Side-chain replacements in a nanobody against anhydro-N-acetylmuramic acid kinase

The starting design was a 113-residue nanobody modelled against a sequence from Mergibacter septicus anhydro-N-acetylmuramic acid kinase, possibly a single domain of it. It sat across a target helix and the neighbouring loops, using its three CDR loops and part of its framework. All structures and binding effects here were computed and would need checking by experiment.

Target sequence: MNKRLLLLLEQLEATMQRLDIWQIDSPSFDALSSTQPFALDHLTATEWLQWIFIPKLRGLATQKQPLPSKIAVTPYLEEACKERDYLAELLPAVAAIETFLLSASNPEDEV

Starting nanobody: QVQLQESGGGLVQPGGSLRLSCAASGTSFSLYAMGWYRQAPGKERELVASIIGGGTIQYAESVEGRFTISRDNVKNTLYLQMNSLKPEDTAMYYCRDFLFDSWGQGTQVTVSS

Predicted starting complex, target first:
Amino acid sequence: MNKRLLLLLEQLEATMQRLDIWQIDSPSFDALSSTQPFALDHLTATEWLQWIFIPKLRGLATQKQPLPSKIAVTPYLEEACKERDYLAELLPAVAAIETFLLSASNPEDEV
Amino acid sequence: QVQLQESGGGLVQPGGSLRLSCAASGTSFSLYAMGWYRQAPGKERELVASIIGGGTIQYAESVEGRFTISRDNVKNTLYLQMNSLKPEDTAMYYCRDFLFDSWGQGTQVTVSS
Repeated sequence: MNKRLLLLLEQLEATMQRLDIWQIDSPSFDALSSTQPFALDHLTATEWLQWIFIPKLRGLATQKQPLPSKIAVTPYLEEACKERDYLAELLPAVAAIETFLLSASNPEDEV
Repeated sequence: QVQLQESGGGLVQPGGSLRLSCAASGTSFSLYAMGWYRQAPGKERELVASIIGGGTIQYAESVEGRFTISRDNVKNTLYLQMNSLKPEDTAMYYCRDFLFDSWGQGTQVTVSS
């Protein structure tokens, strides 16, 4: 179990709830029918975070699966949410996860 | 990077059943945020079933009640149980990892009398 990743995911979820961008109802089936990366033509970036990103990584951390060393989500968020007030608070929470994953892949830089 | 491999397709008669399997190789795989798609000749690939969030399952209307998506965490395998198969279900079936946007090579399902 990777407790640090679980904590960061919990903080991201709490941040999204505080910003009122955490949904109660799941996205529609049509929203998932897209074959494009991030389901860009049907899901919002925040829906993708809530229903895809967070659950997937929580599953990896809980099941003691090897963690991915590279997930480049922040460039997508910066573009998709560039005019939203919540980006300034959302982006650091996601970036903390990306930074954690990168540091785990290069342990000699942790000195 | 996740590499996905589907299996379990084949030729069946109408009304028959098949169980498709999706297994992964690579360094990172979990059974969250996964889906099954299908593509018939000359048509666009379409979503058949998905698992997202904390385990929310959805089906295409055309397969609801006949198909069941499931996970086996011990075998780390995603399944699609297909019952009461119809000729319209004939397609190449693919599993997809929504986070890594990874697809398998597909497994052919042919329903013919």

Numbering runs sequentially along each chain and follows no antibody scheme. CDR1 lay along the target's Pro55 to Leu60 and reached its Pro66 and Pro68. CDR2 covered the target's Pro27, Phe29, Leu32, Trp51 and Ile52. From CDR3, Arg96 hydrogen-bonded to the target backbone from Ser34 to Gln36, Asp97 formed a salt bridge with target Lys56, and Leu99 rested against target Trp48 and Phe53. Each mutant was made from the incumbent, the best design up to that point, and compared with it. Replacements always refer to the binder.

The mutant with Y32Q, G53W and L99W was expected to reduce affinity sharply, and it could not be docked reliably. Binder Tyr32 had lain against target Pro55 and Gly59, Gly53 had made a backbone hydrogen bond with target Trp51, and Leu99 had met target Trp48, Phe53 and Lys56. Tryptophan may have been too bulky for either of the latter sites.

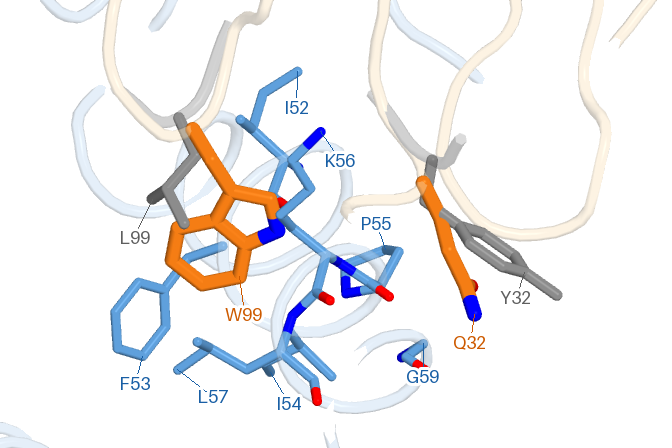
L99W and Y32Q laid onto the earlier pose near target Phe53, Pro55 and Lys56, with old side chains gray, new ones orange and target residues blue. Throughout, dashed lines are the polar contacts of just the one model drawn; the description keeps to bonds found in a majority of the models.

S28T, S30D and Y32L together underperformed in silico. Binder Thr28 lay against target Gln65, giving up serine's hydrogen bond to Pro66 and contact with Pro68. Binder Asp30 lost the side-chain bond to the target's Lys56 backbone and the contact with Leu60. Binder Leu32 kept its backbone bond but no longer covered target Pro55 and Gly59, a surface that probably suited a flat ring.

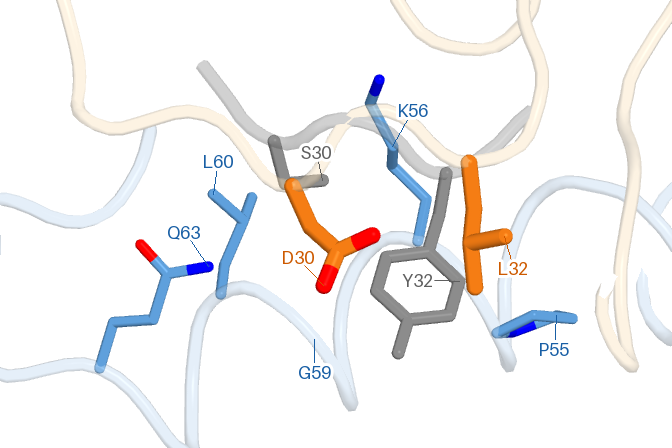
S30D and Y32L beside target Pro55, Lys56, Gly59 and Leu60.

Pairing S50R with L99I was predicted to be very harmful, leaving no trustworthy pose. Binder Ser50 had only grazed target Leu32, so a long, charged arginine may have found no room there. Isoleucine preserved the hydrophobic character of binder position 99, but its share in the result was unknown.

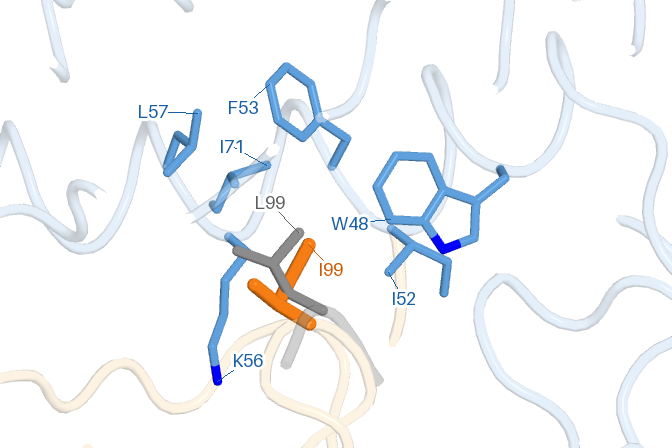
L99I among target Trp48, Ile52, Phe53 and Lys56.

F29W with Y32W was expected to hurt. Binder Phe29 had hardly reached the target, whereas Trp29 made a backbone hydrogen bond to target Gln65. Binder Trp32 stayed on target Pro55 and traded Gly59 for Lys56. These contacts did not clearly explain the decline.

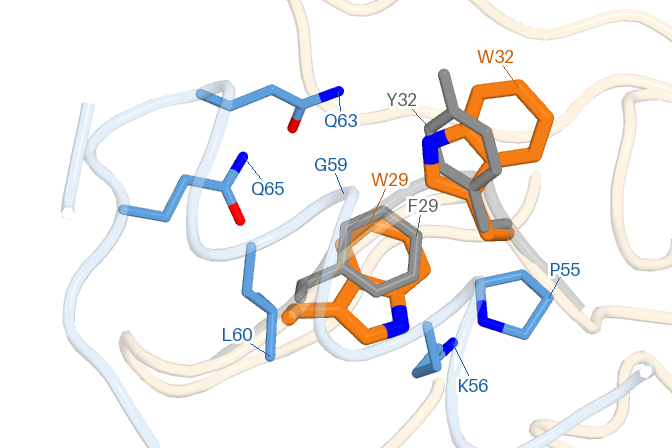
Y32W and F29W near target Pro55, Lys56, Gly59 and Gln65.

The combination of Y59R and D101Y was predicted to be harmful. Binder position 59 only brushed target Phe29 with either side chain, while Tyr101 settled against target Gln36 and Pro37, which aspartate had scarcely met. The added packing left the outcome unexplained, though both replacements also made the binder more positive.

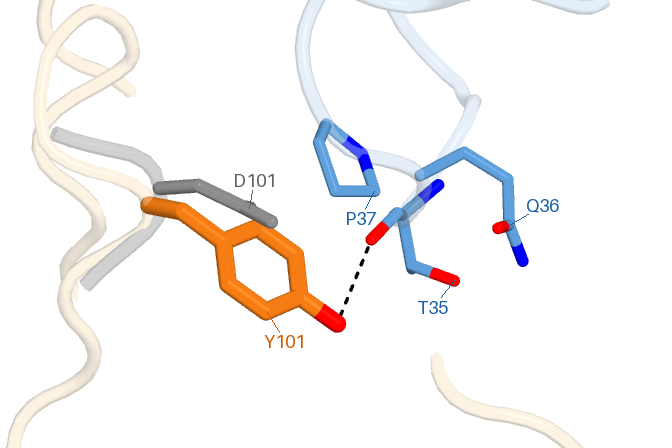
D101Y next to target Thr35, Gln36 and Pro37.

A33S with F98L outperformed the starting design in silico and became the incumbent. Binder Ser33 kept alanine's contact with target Ile52, added a hydrogen bond to that residue's backbone and reached target Lys56. Binder Leu98 met target Ile52 as phenylalanine had, and Phe100 gained contact with target Ile71. A small hydroxyl finding a backbone partner was a plausible benefit, although neither replacement was tried alone.

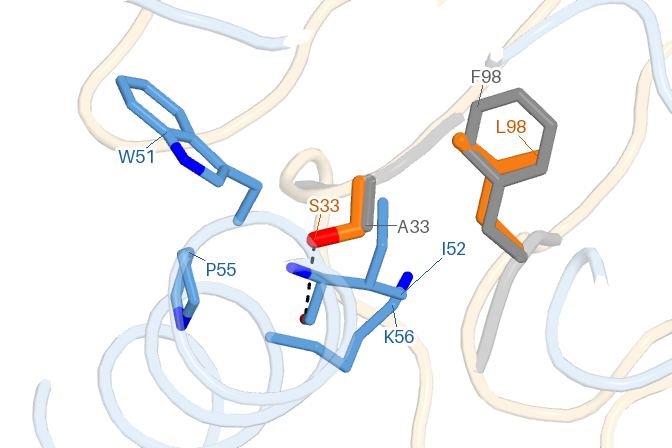
A33S and F98L near target Trp51, Ile52 and Lys56.

Introducing S50Y and Q58Y was expected to hurt badly, and no dependable pose emerged. Binder Gln58 had hydrogen-bonded to the target's Pro27 backbone and lain against its Phe29, an arrangement that a rigid ring might not reproduce. This was also another large residue in place of binder Ser50, again suggesting limited space beside target Leu32.

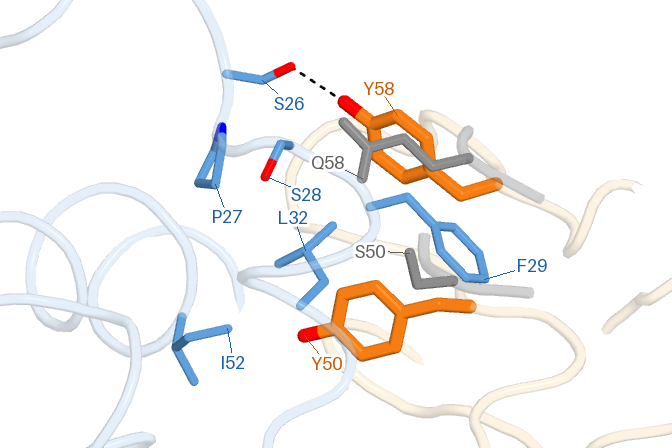
Q58Y and S50Y near target Pro27, Phe29 and Leu32.

The S33P and I52P mutant underperformed by a wide margin in silico, with its placement left uncertain. It removed the hydroxyl of binder Ser33 and the side chain of binder Ile52, which had nestled among target Pro27, Leu32, Trp51 and Ile52. Proline also lacks a backbone NH and may have distorted the strands supporting these loops.

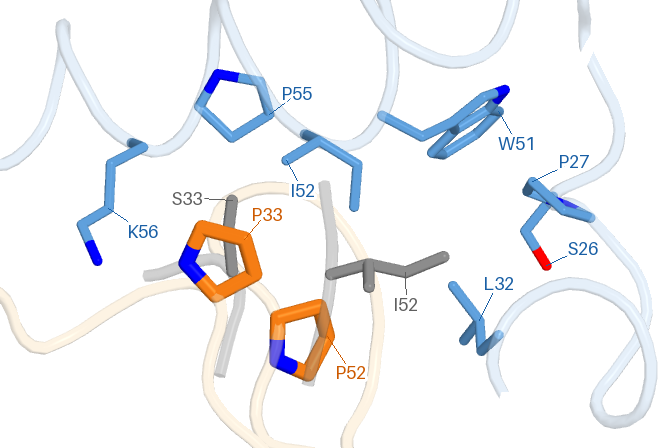
S33P and I52P by target Leu32, Trp51, Ile52 and Lys56.

Y32Q, I52F and R96Y were together expected to reduce affinity greatly. Binder Tyr96 had no lasting contact, whereas arginine had donated hydrogen bonds along the target backbone from Ser34 to Gln36. Binder Phe52 reached target Ser26 but left target Ile52, and Gln32 exchanged target Gly59 for Lys56. Losing the arginine's bonds was the likeliest cost, though it was not isolated.

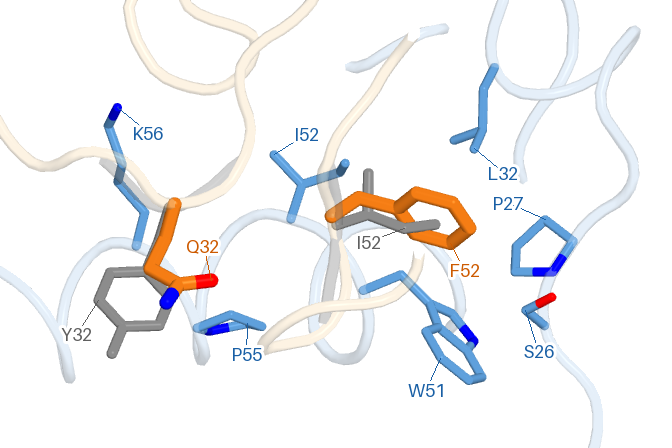
I52F and Y32Q near target Ser26, Trp51, Pro55 and Lys56.

Q58K with L99V was expected to enhance affinity, and both were carried forward. Binder Lys58 kept glutamine's bond to the target's Pro27 backbone, added one to Ser26 and laid its flexible chain against Leu32 as well as Phe29. Binder Val99, though smaller than leucine, retained target Trp48, Phe53 and Lys56 and gained Ile52, suggesting a closer fit. Elsewhere, binder Tyr37 moved its hydrogen bond from the backbone of target Leu32 to that of Ser34, and Phe100 reached target Lys56.

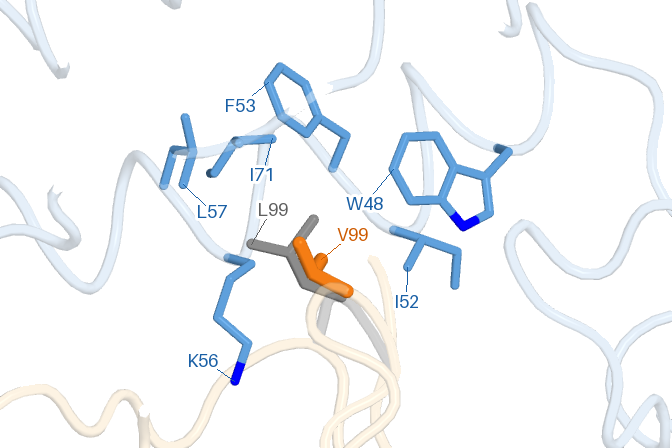
L99V among target Trp48, Ile52, Phe53 and Lys56.

Combining S30A and S33N was predicted to be strongly harmful. Without a hydroxyl, binder Ala30 held target Lys56 only through its backbone. Binder Asn33 still touched target Ile52 but lost serine's hydrogen bond to it and the contact with Lys56. Binder Val99 also came away from target Trp48 and Phe53, so the larger asparagine may have disturbed the fit nearby.

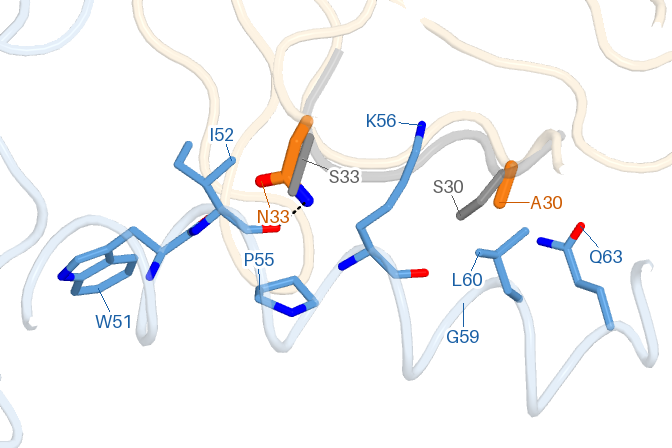
S30A and S33N near target Ile52, Lys56 and Leu60.

S28D with G53D fell far short of the incumbent in silico. Binder Asp28 lost serine's hydrogen bond to the target's Pro66 backbone and only skimmed that loop. Binder Asp53 touched target Trp51 but lacked glycine's backbone bond to it. Carboxylates make poor partners for backbone carbonyls and nonpolar surfaces, which may have mattered at both sites.

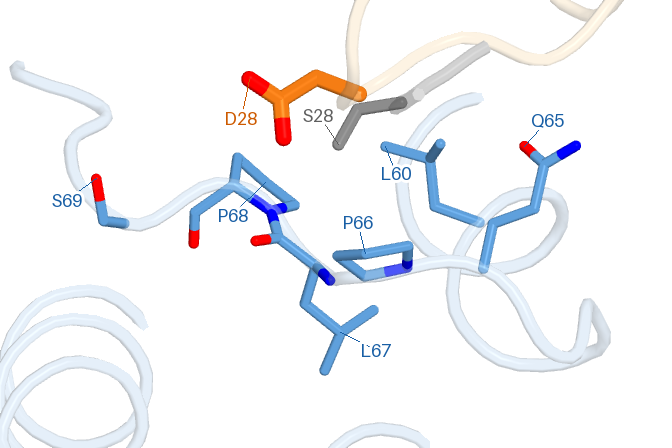
S28D beside target Pro66, Leu67 and Pro68.

The I52K and R96E pair was expected to hurt severely and yielded no credible pose. Lysine put a charge where binder Ile52 had fitted a hydrophobic patch around target Leu32 and Trp51. Glutamate could not donate the hydrogen bonds that binder Arg96 had made to the target backbone. Either mismatch might have been enough.

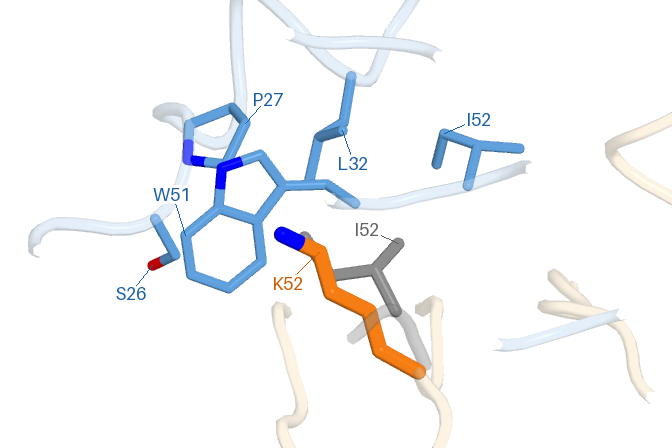
I52K laid onto the earlier pose near target Pro27, Leu32, Trp51 and Ile52.

A mutant carrying T27A, F29L and L31Q was expected to reduce affinity. All of these CDR1 positions had been marginal to the interface. Binder Ala27 now met target Pro68, Leu29 made a backbone bond to target Gln63, and Gln31 stayed peripheral. However, binder Ser28 and Ser30 lost their side-chain bonds to target Pro66 and Lys56, and Phe100 left Lys56, suggesting that the loop had shifted unfavorably.

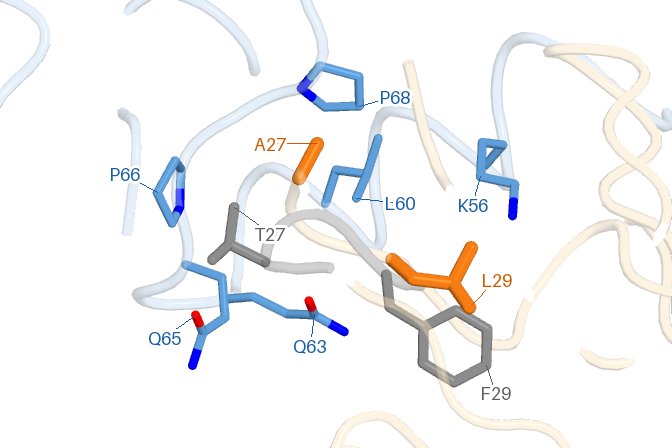
F29L and T27A near target Gln63, Gln65, Pro66 and Pro68.

Y32T with D97P underperformed heavily in silico, and the model could not settle on a pose. Threonine removed the binder ring covering target Pro55 and Gly59. Proline eliminated binder Asp97's salt bridge to target Lys56 and may also have bent CDR3.

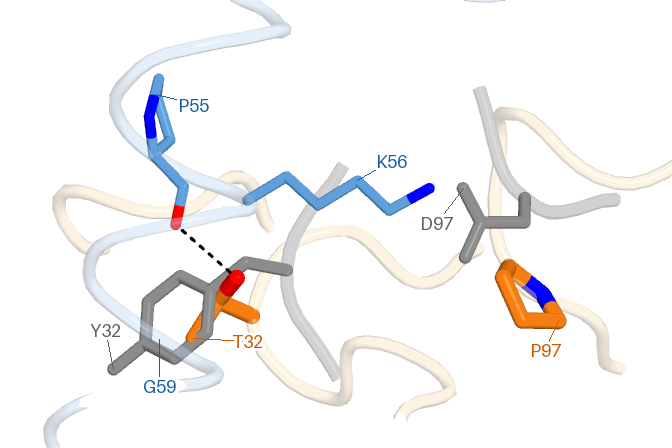
Y32T and D97P by target Pro55, Lys56 and Gly59.

F29V, Y32H and T56I were jointly predicted to be helpful, giving a new incumbent. Binder Ile56 lay against target Ser26 and Trp51, which threonine had only grazed, so added hydrophobic contact was a plausible gain. The smaller ring of binder His32 preserved tyrosine's contacts, and Val29 remained marginal. Binder Ser28 now bonded to target Pro66 through its backbone instead of its side chain. Binder Ser30 lost its side-chain bond to target Lys56, which was evidently not essential.

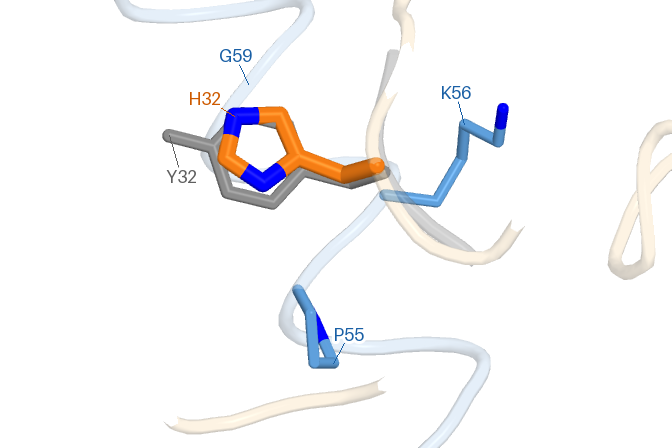
Y32H beside target Pro55, Lys56 and Gly59.

S30N together with D97S was predicted to be highly harmful. Binder Asn30 added hydrogen bonds and packing with target Lys56, but Ser97 hardly reached that lysine and the salt bridge was gone. Binder Ser33 also lost contact with target Lys56, and Phe100 with target Leu60. Neutral hydrogen bonds apparently could not make up for the charge pair.

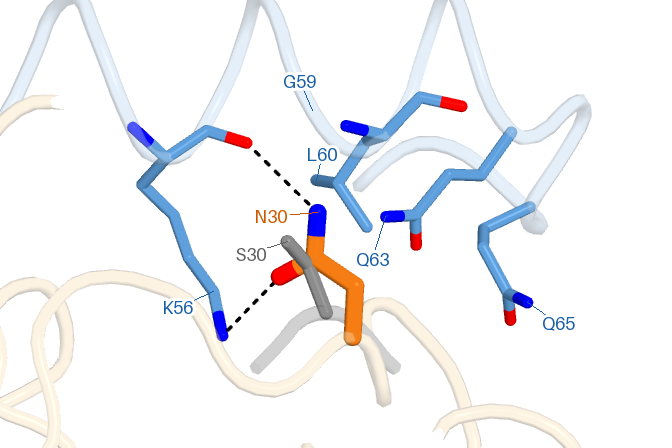
S30N near target Lys56, Gly59 and Leu60.

G53L with V99T was expected to hurt substantially, and no convincing pose was found. Leucine added bulk where binder Gly53 had approached target Trp51 backbone to backbone. Threonine resembles valine in shape, but it would have placed a hydroxyl against target Trp48, Ile52 and Phe53. The two effects could not be separated.

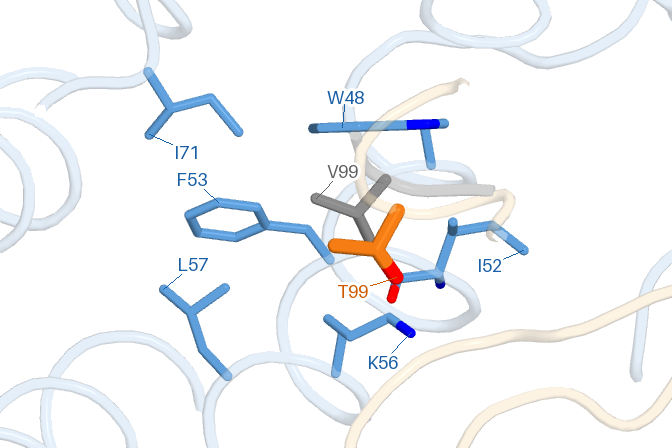
V99T laid onto the earlier pose among target Trp48, Ile52, Phe53 and Lys56.

The best design overall carried F29V, Y32H, A33S, T56I, Q58K, F98L and L99V. It far outperformed the starting design in silico, and its interface was predicted with confidence.

Final nanobody: QVQLQESGGGLVQPGGSLRLSCAASGTSVSLHSMGWYRQAPGKERELVASIIGGGIIKYAESVEGRFTISRDNVKNTLYLQMNSLKPEDTAMYYCRDLVFDSWGQGTQVTVSS

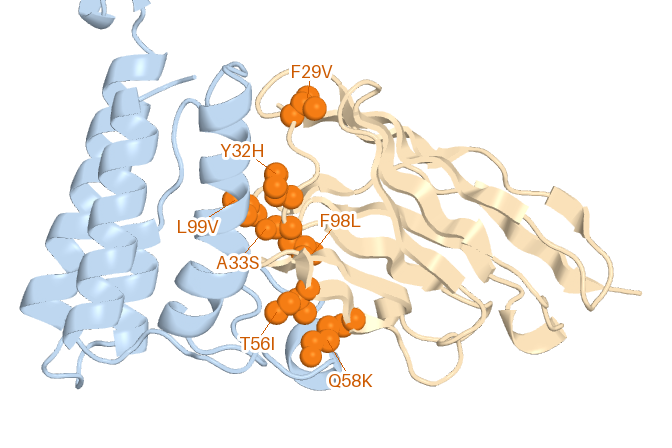
The whole final complex, with the target pale blue, the binder pale orange and side chains that differ from the start as orange spheres.

Since replacements were always made in groups, the preferences at single positions were inferences. The predictions favored compact hydrophobic side chains over the target patch formed by Trp48, Trp51, Ile52 and Phe53: binder Ile52, Ile56, Leu98 and Val99. Around that patch they favored polar groups with specific partners, namely binder Asp97 for target Lys56, Arg96 for the target backbone from Ser34 to Gln36, Ser33 for the target Ile52 backbone, and Lys58 for target Ser26 and Pro27. A modest ring, histidine or tyrosine, suited binder position 32 over target Pro55 and Gly59, with serines at binder positions 28 and 30. Binder Phe100 and framework residues Tyr37, Leu47, Ala60 and Trp103 completed the surface unchanged.

The predictions went against mutants that enlarged binder Ser50 or Gly53, removed Arg96 or Asp97, introduced proline, or put charged or polar groups at binder positions 52 and 99. They favored preserving the salt bridge and the close approach to the target backbone over simply adding bulk or contacts.